Designing an antibody against a dinitrogenase cofactor biosynthesis domain

The target is a dinitrogenase iron-molybdenum cofactor biosynthesis domain-containing protein from Eggerthellaceae. Its binding site spans several strands, a loop and the helix that follows. The binder is an antibody Fv.

Target sequence: MVVAVACNGLRIPALFAHATDLTFYRVDRGVIVGSRTIPLGDFPSQQRPDLVWSLGANALACRSIDVGSRAALEEKGVEVFLAQADDPASAVREYLHEAFLASDGLQEEALT

Starting design: VH: QVQLKQSDAELVKPGASVKISCKASGYSFIFSSYHWVKQKPEQGLDWIGYIFLALNLTKYNEKFKDKVTLTADKSSSTASMHLNSLTSEDSAVYFCKREALFFDYWGQGTTLTVSS VL: DILMTQSHKFMSTSVGDRVSITCKASQDIGNFLAWYQQKPGRSPKVLIYSASSRYTGVPDRFTGSGSGTDFTLTISNVQSEDLTDYFCQQYGSSPRTFGVGTKLELK

Predicted starting complex, target first:
């Protein structure tokens, strides 16, 4: 399972569109087992939802997100989670805790 | 198993053009970026650019934008670099690199020799 | 272009030693730095990405540290197979740029 977080370094910006990088967390059995950060400088704002999906994220955590970007992500099956945590790793743990409380029926997608 | 296979070494004359290919296997081709790197003997590495088909993106190092054209063909899973107007300064080993989220794979390199 | 400086082209060490290879960026690149190993006649292999994250399968004797402009690759308990070339590369700003490399050789 892969969770992307909209980031400015170790912080989460107020808006998805203001992120300077995306940090992707590999999650195995509810535990973060790795991460990789992608700088967004080469990606215009309108391509960033497609980048999240194309790199295989199952979910995106952010503070808030514009309607167009949310719609683009959800159309591709990427769950959008509005995190209250201040740092990316904590936002992922917040998402995982919420998913646990909602039920354990969620299917993990394998990355290739 | 992911593999990147580059085309064979080339010996060409100044002024000619050449196409160096990089064939990918084992993954969906369009969801990775394919980077090209130049290495001259006893010198450092130069990043040339990349192509990312799923995003319809091609990016060039300004240093190479008039020398190089990057393409990719989904049906053959092949990324290619076309070099034009060859000079002895283009003699180098050229690497392709497949860059996915948690995977980096390098091709074996293609030696280009431009000889008058 | 961001200049990546590796101050030592050559470094001498012995098997079992600890060695640190440095890399300096001409401007702040955050943590967008990778370390590569390259053996003669071979393609580069990634060791470290995001300044300190070890790539899958890389032995834990390889440690990356630093952020901003100053970065270090540390090899603890040097093995004979480690006596080869090491490059830093920044990918925080286009174009991506490489250090000229540091060759680690037997003392």
């Amino acid at each position: 399972m892969v969770v992307a977080v909209a980031c400015n370094g170790l912080r989460i910006p107020a808006l998805f569109a203001h992120a300077t990088d995306l940090t992707f967390y590999r999650v195995d059995r509810g535990v973060i087992v790795g991460s990789r950060t992608i700088p967004l400088g080469d990606f215009p704002s309108q391509q960033r939802p497609d980048l999240v999906w194309s790199l295989g994220a199952n979910a995106l955590a952010c503070r808030s997100i514009d309607v167009g970007s949310r719609a683009a992500l959800e159309e591709k099956g990427v769950e959008v989670f509005l995190a209250q945590a201040d740092d990316p790793a904590s936002a992922v743990r917040e998402y995982l805790h919420e998913a646990f409380l909602a039920s354990d029926g969620l299917q993990e997608e394998a990355l290739t | 198993q992911v593999q990147l296979k580059q085309s064979d070494a080339e010996l060409v004359k100044p002024g000619a053009s050449v196409k160096i290919s990089c064939k990918a296997s084992g993954y969906s081709f369009i969801f990775s970026s394919y980077h090209w790197v130049k290495q001259k003997p006893e010198q450092g590495l130069d990043w040339i650019g990349y192509i990312f088909l799923a995003l319809n993106l091609t990016k060039y190092n300004e240093k190479f934008k008039d020398k190089v054209t990057l393409t990719a063909d989904k049906s053959s899973s092949t990324a290619s670099m076309h070099l034009n107007s060859l000079t002895s300064e283009d003699s180098a080993v050229y690497f392709c690199k497949r860059e996915a989220l948690f995977f980096d794979y390098w091709g074996q390199g293609t030696t280009l020799t431009v000889s008058s | 272009d961001i200049l990546m400086t590796q101050s030592h082209k050559f470094m001498s060490t012995s098997v079992g030693d600890r060695v640190s290879i440095t890399c300096k960026a001409s401007q702040d690149i955050g943590n967008f730095l990778a370390w590569y190993q390259q053996k003669p006649g071979r393609s580069p292999k990634v060791l470290i990405y995001s300044a300190s994250s070890r790539y899958t399968g890389v032995p834990d004797r390889f440690t990356g540290s630093g952020s901003g402009t100053d970065f270090t690759l540390t090899i603890s308990n040097v093995q004979s197979e480690d006596l080869t070339d090491y490059f830093c590369q920044q990918y925080g700003s286009s174009p991506r740029t490489f250090g000229v490399g540091t060759k680690l050789e037997l003392k």

The strands present Phe24, Arg36 and Ile38, the loop Asp42 and Phe43, and the helix Gln47 through Leu55. Target residues have no prefix, while H: and L: mark the antibody's heavy and light chains, each numbered sequentially. All structures and effects on binding here come from computation, not experiment. Each step modifies the current lead, the best design so far, and is compared with it.

Step 1. True or false: the H:Phe31→Trp/H:Ala54→Pro variant binds less tightly than the starting design. Prediction: false; binding is roughly equal. In CDR-H1, tryptophan rests against Trp53 and Ser54 just as phenylalanine does. The CDR-H2 proline sits closer to Ser54, and L:Ser94 gains a hydrogen bond to Asp42, but L:Tyr49 loses one to the Ser35 backbone. These changes may cancel, and neither replacement is kept.

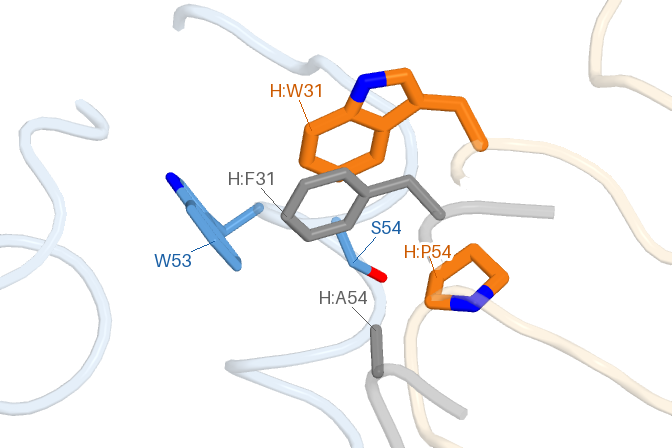
H:Phe31→Trp/H:Ala54→Pro beside Trp53 and Ser54, with old side chains gray, new ones orange and target residues blue. Dashes in these pictures mark polar contacts in a single prediction; some don't hold up in repeat predictions, and the text doesn't count them.

Step 2. How is the thermodynamic favourability of binding affected by H:Leu101→Glu/L:Tyr49→Gln? Prediction: it goes down sharply. In the current lead, the CDR-H3 leucine nestles among Phe24, Ile38 and Leu55, while the framework tyrosine lies against Arg36. The variant cannot be placed reliably on the target, so its contacts are unknown. Burying a charge in that greasy patch is probably costly, though losing the tyrosine ring may also matter.

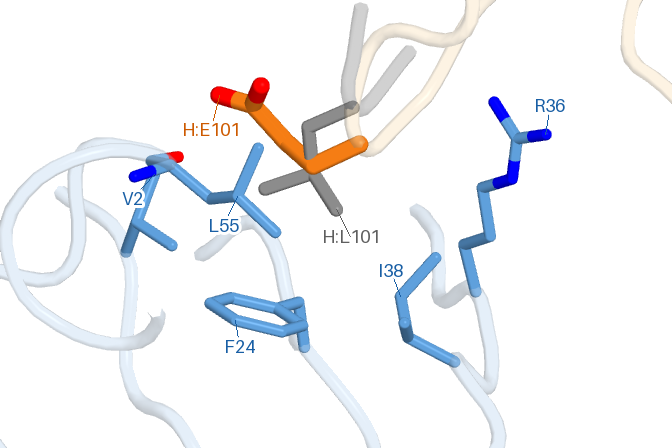
H:Leu101→Glu with Val2, Phe24, Arg36, Ile38 and Leu55.

Step 3. Forgive the basic question, but what does H:Leu57→Phe/L:Ser93→Gln do to affinity? Prediction: it raises it. The CDR-H2 leucine touches only Phe43, whereas phenylalanine also covers Asp42 and Gln47. Nearby, L:Ser94 gains a hydrogen bond to Asp42. Neither residue at L:93 makes lasting contact, so the broader ring is the likelier contributor, though it is not tested alone. This variant becomes the current lead.

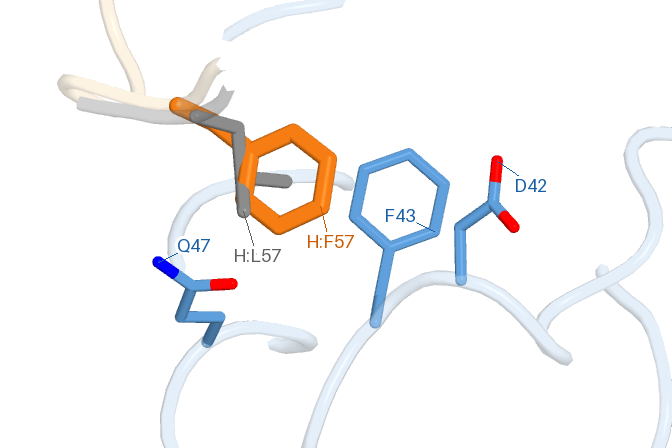
H:Leu57→Phe with Asp42, Phe43 and Gln47.

Step 4. Is the H:Phe31→Leu/L:Phe32→Val/L:Tyr91→Trp variant a weaker or stronger partner for the target? Prediction: weaker, it appears. H:Leu31 no longer reaches Trp53, and L:Val32 in CDR-L1 keeps Thr37 but gives up Asp21 and Pro39. The CDR-L3 tryptophan adds contact with Arg36 and a hydrogen bond to the Thr37 backbone, and salt bridges form elsewhere. These gains apparently cannot offset the loss of two phenyl rings and the L:Ser94 hydrogen bond.

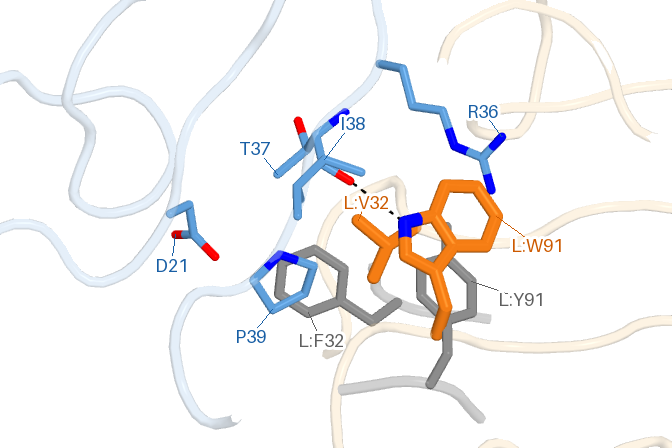
L:Phe32→Val/L:Tyr91→Trp with Asp21 and the stretch from Arg36 to Pro39.

Step 5. Is the H:Phe52→Leu/H:Phe57→Ser variant worse at binding than the current lead? Prediction: yes, much worse. The two CDR-H2 rings cover Ser54 and Leu55 on the helix and the patch around Phe43. With both gone, no trustworthy binding arrangement emerges. Lost nonpolar surface is a plausible cause, but this step cannot divide the blame.

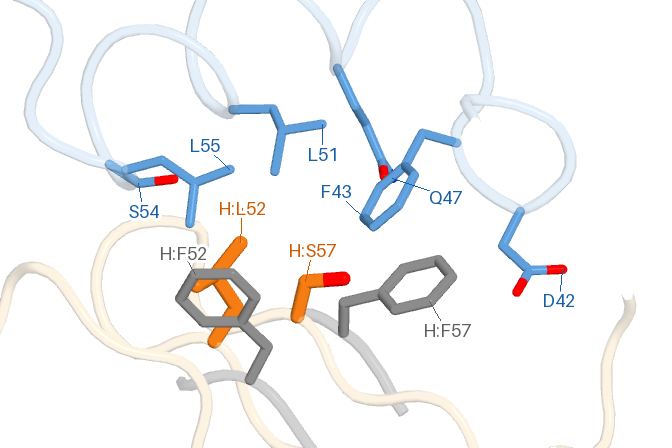
H:Phe52→Leu/H:Phe57→Ser with Asp42, Phe43, Gln47, Leu51, Ser54 and Leu55.

Step 6. True or false: the H:Phe57→Thr/H:Lys59→Asn variant binds less tightly than the current lead. Prediction: true. Threonine hydrogen-bonds to Gln47 but abandons the ring's contact with Asp42 and Phe43. Asparagine only grazes Asp42, which also loses its hydrogen bonds from H:Tyr50 and L:Ser94. One new polar contact seems a poor exchange for this hold on the loop.

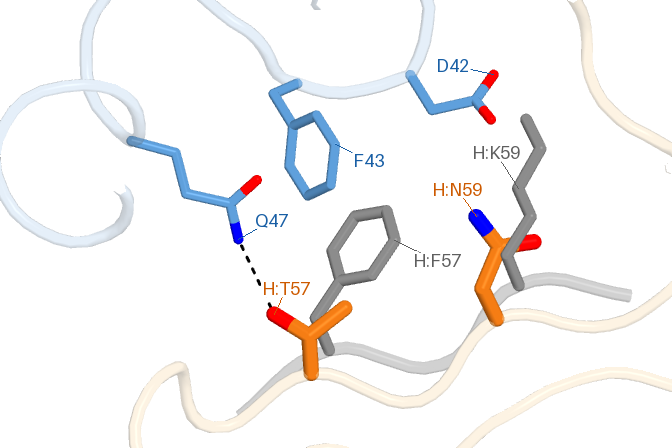
H:Phe57→Thr/H:Lys59→Asn with Asp42, Phe43 and Gln47.

Step 7. How does the favourability of binding respond to H:Leu55→Ile/H:Phe102→Trp? Prediction: it goes up. Isoleucine keeps leucine's partners, Phe43, Asp50 and Leu51. In CDR-H3, tryptophan retains Phe24, Arg26, Ser35 and Arg36 and extends to Val2 and Gly34. Elsewhere, H:Leu101 regains contact with Leu55, and L:Tyr55 hydrogen-bonds to Arg36. The larger ring probably covers the strands more fully, although isoleucine may contribute. Both replacements join the current lead.

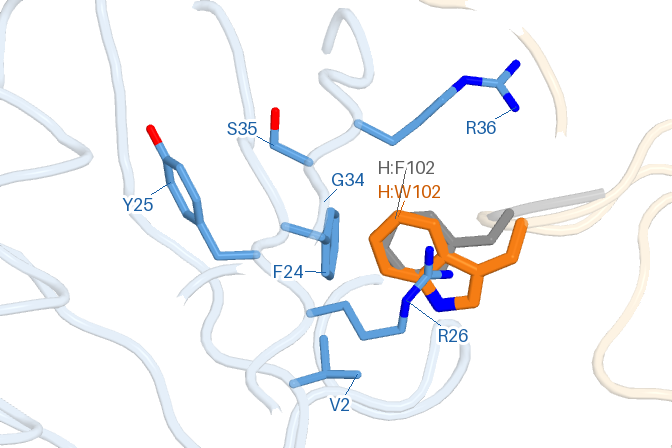
H:Phe102→Trp with Val2, Phe24 to Arg26, and Gly34 to Arg36.

Step 8. What does H:Phe31→Tyr/H:Leu101→Phe do to affinity for the target? Prediction: it reduces it greatly. Both new residues keep their predecessors' partners, and the only loss is the hydrogen bond from L:Tyr49 to the Ser35 backbone. The contacts do not explain so large a drop. Phenylalanine might crowd the space among Phe24, Ile38 and Leu55, or the tyrosine hydroxyl might be poorly accommodated.

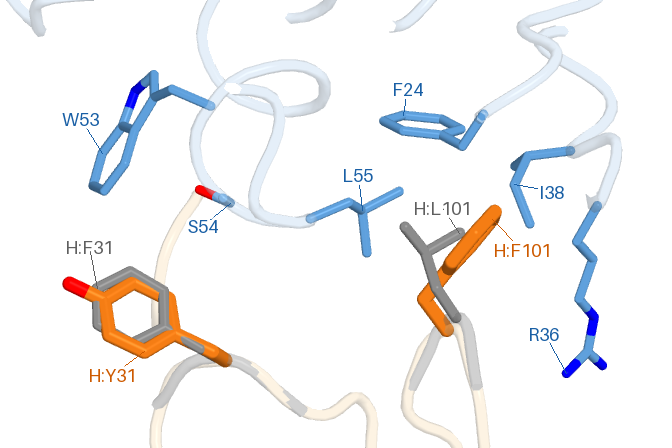
H:Phe31→Tyr/H:Leu101→Phe with Phe24, Arg36, Ile38, Trp53, Ser54 and Leu55.

Step 9. Does L:Tyr91→Ile/L:Ser94→His make a weaker or stronger partner? Prediction: much weaker, it appears. Tyrosine lies against Pro39, a common pairing of aromatic and proline rings, while isoleucine hardly reaches it. Histidine fails to reproduce serine's hydrogen bond to Asp42, and H:Tyr50 loses its own. CDR-L3 thus loosens at two points, which probably accounts for much of the decline.

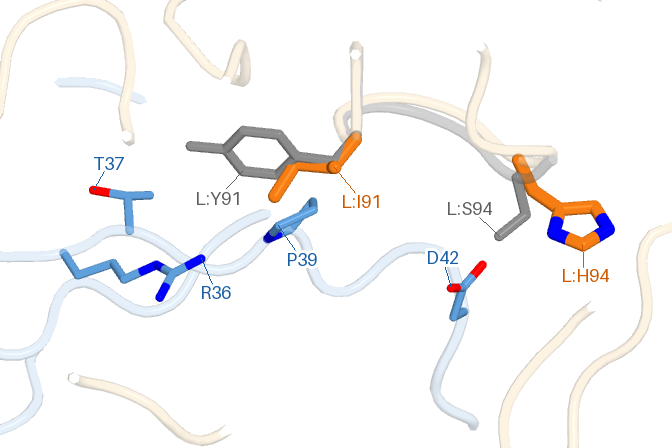
L:Tyr91→Ile/L:Ser94→His with Arg36, Thr37, Pro39 and Asp42.

Step 10. Is the H:Ser32→Tyr/H:Phe52→Leu variant a poorer binder than the current lead? Prediction: no, they are comparable. Neither residue at H:32 engages the target consistently. H:Leu52 only brushes Leu51 and Ser54, so the ring's hold on the helix seems dispensable here. This suggests that step 5 suffers more from H:Ser57, or from losing both rings together. The current lead stands.

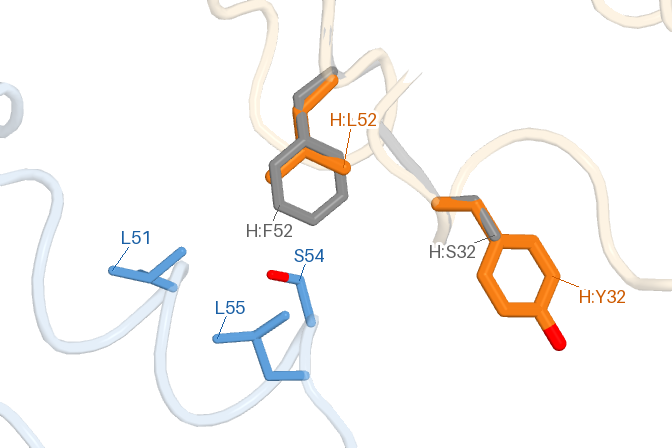
H:Ser32→Tyr/H:Phe52→Leu with Leu51, Ser54 and Leu55.

Step 11. True or false: the H:Asp104→Glu/L:Gly92→Leu/L:Arg96→His variant binds less tightly than the current lead. Prediction: false; it binds more tightly. In CDR-L3, histidine hydrogen-bonds to Asp42, where arginine has no lasting contact. L:Ser94 adds a backbone hydrogen bond to Asp42, and H:Tyr50 settles against Phe43, though a few contacts elsewhere lapse. L:Leu92 merely skims Pro39 and Gly41, and neither acid at H:104 engages the target here. A better fit around the loop is the likely reason, without any one replacement earning the credit. All three are carried forward.

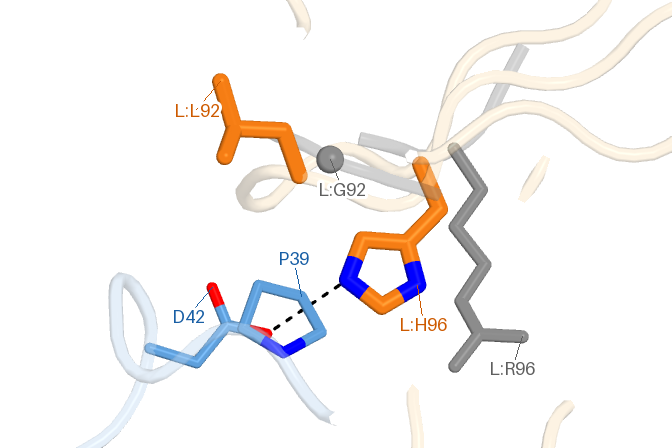
L:Gly92→Leu/L:Arg96→His with Pro39 and Asp42.

Step 12. How is the thermodynamic favourability of binding affected by H:Tyr50→Lys/L:His96→Asn? Prediction: it is essentially unaffected. Lysine forms a salt bridge with Asp42, replacing the CDR-H2 tyrosine's hydrogen bond and its contact with Phe43. Asparagine loses histidine's bond to Asp42. The charge pair may make up for these losses, but the variant is not adopted.

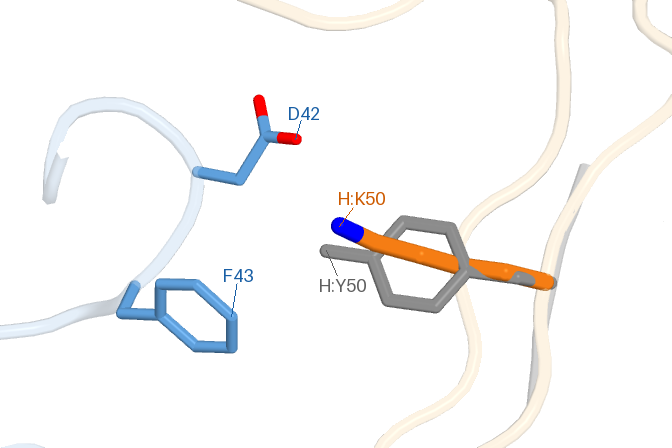
H:Tyr50→Lys with Asp42 and Phe43.

Step 13. What does H:Asn56→Leu/L:Ser94→His do to affinity? Prediction: it reduces it. Both residues at H:56 only graze Gln47. Histidine forfeits both of serine's hydrogen bonds to Asp42, and H:Tyr50 loses its hold on the loop, although H:Lys59 gains a salt bridge to Asp42. Together with step 9, this suggests that histidine is too bulky at L:94.

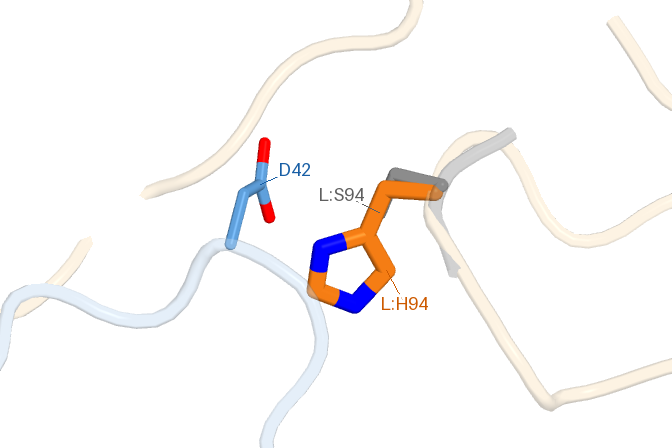
L:Ser94→His beside Asp42.

Step 14. Is the H:Tyr50→Trp/L:Ser94→Gly variant a weaker or stronger partner? Prediction: apparently neither. Tryptophan gives up the hydrogen bond to Asp42 but lies against both Asp42 and Phe43. Glycine, unlike histidine, preserves the backbone hydrogen bond to Asp42. Small size may therefore matter more at L:94 than the serine hydroxyl does. The current lead is retained.

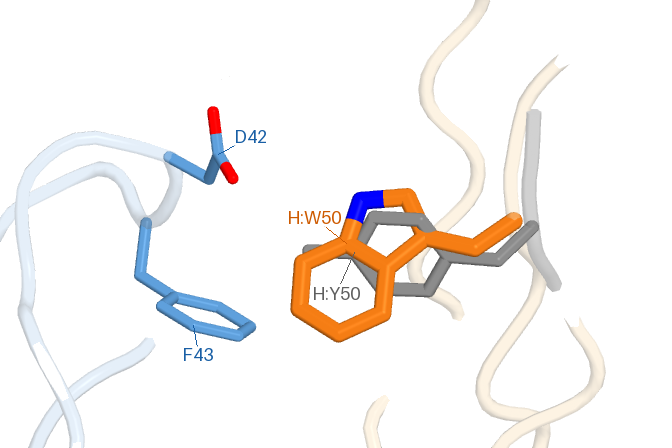
H:Tyr50→Trp/L:Ser94→Gly with Asp42 and Phe43.

Step 15. Is the H:Trp102→Lys/L:Phe32→Tyr variant worse at binding than the current lead? Prediction: yes, worse. Lysine surrenders tryptophan's broad coverage of the strands and its backbone hydrogen bond to Arg36. It only brushes Arg26 and Arg36, whose positive charges probably repel it. Tyrosine keeps phenylalanine's contacts and adds Ile38 and a hydrogen bond to Asp21, so lysine is the likelier cause.

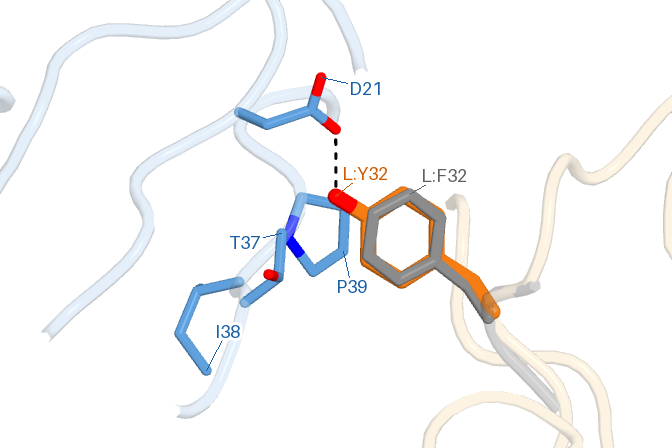
L:Phe32→Tyr with Asp21, Thr37, Ile38 and Pro39.

The best design is the one from step 11, carrying H:Leu55→Ile/H:Leu57→Phe/H:Phe102→Trp/H:Asp104→Glu/L:Gly92→Leu/L:Ser93→Gln/L:Arg96→His. Its interface is modelled with confidence, and it is predicted to bind far better than the starting design.

Final design: VH: QVQLKQSDAELVKPGASVKISCKASGYSFIFSSYHWVKQKPEQGLDWIGYIFLAINFTKYNEKFKDKVTLTADKSSSTASMHLNSLTSEDSAVYFCKREALWFEYWGQGTTLTVSS VL: DILMTQSHKFMSTSVGDRVSITCKASQDIGNFLAWYQQKPGRSPKVLIYSASSRYTGVPDRFTGSGSGTDFTLTISNVQSEDLTDYFCQQYLQSPHTFGVGTKLELK

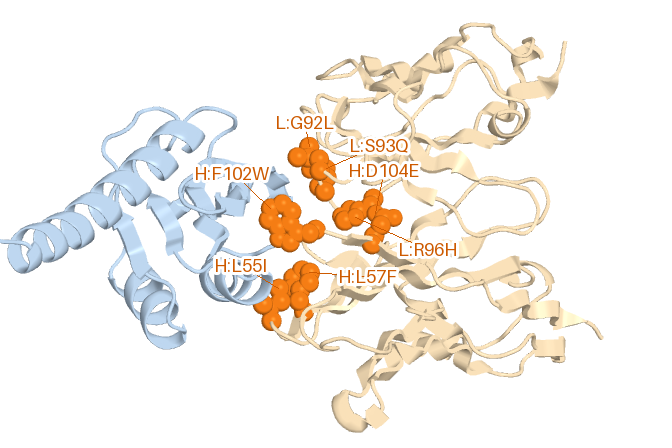
The final complex, with the target pale blue, the binder pale orange and side chains that differ from the start as orange spheres.

What does this target want from a binder? On the strands, the predictions favor leucine at H:101 and tryptophan at H:102, both with backbone hydrogen bonds to Arg36, supported by L:Tyr49. They favor aromatic rings at L:32 and L:91 near Pro39, at H:57 over Phe43 and at H:31 against Trp53, with a branched nonpolar residue at H:55. Around Asp42, they favor a small residue at L:94 and partners such as H:Tyr50 and L:His96, though other combinations do about as well.

Because replacements are always tested in groups, the cautions are inferences. The predictions argue against glutamate or phenylalanine at H:101, lysine at H:102, small polar residues at H:57, histidine at L:94, and trading the rings at H:31, L:32 and L:91 for smaller aliphatic side chains.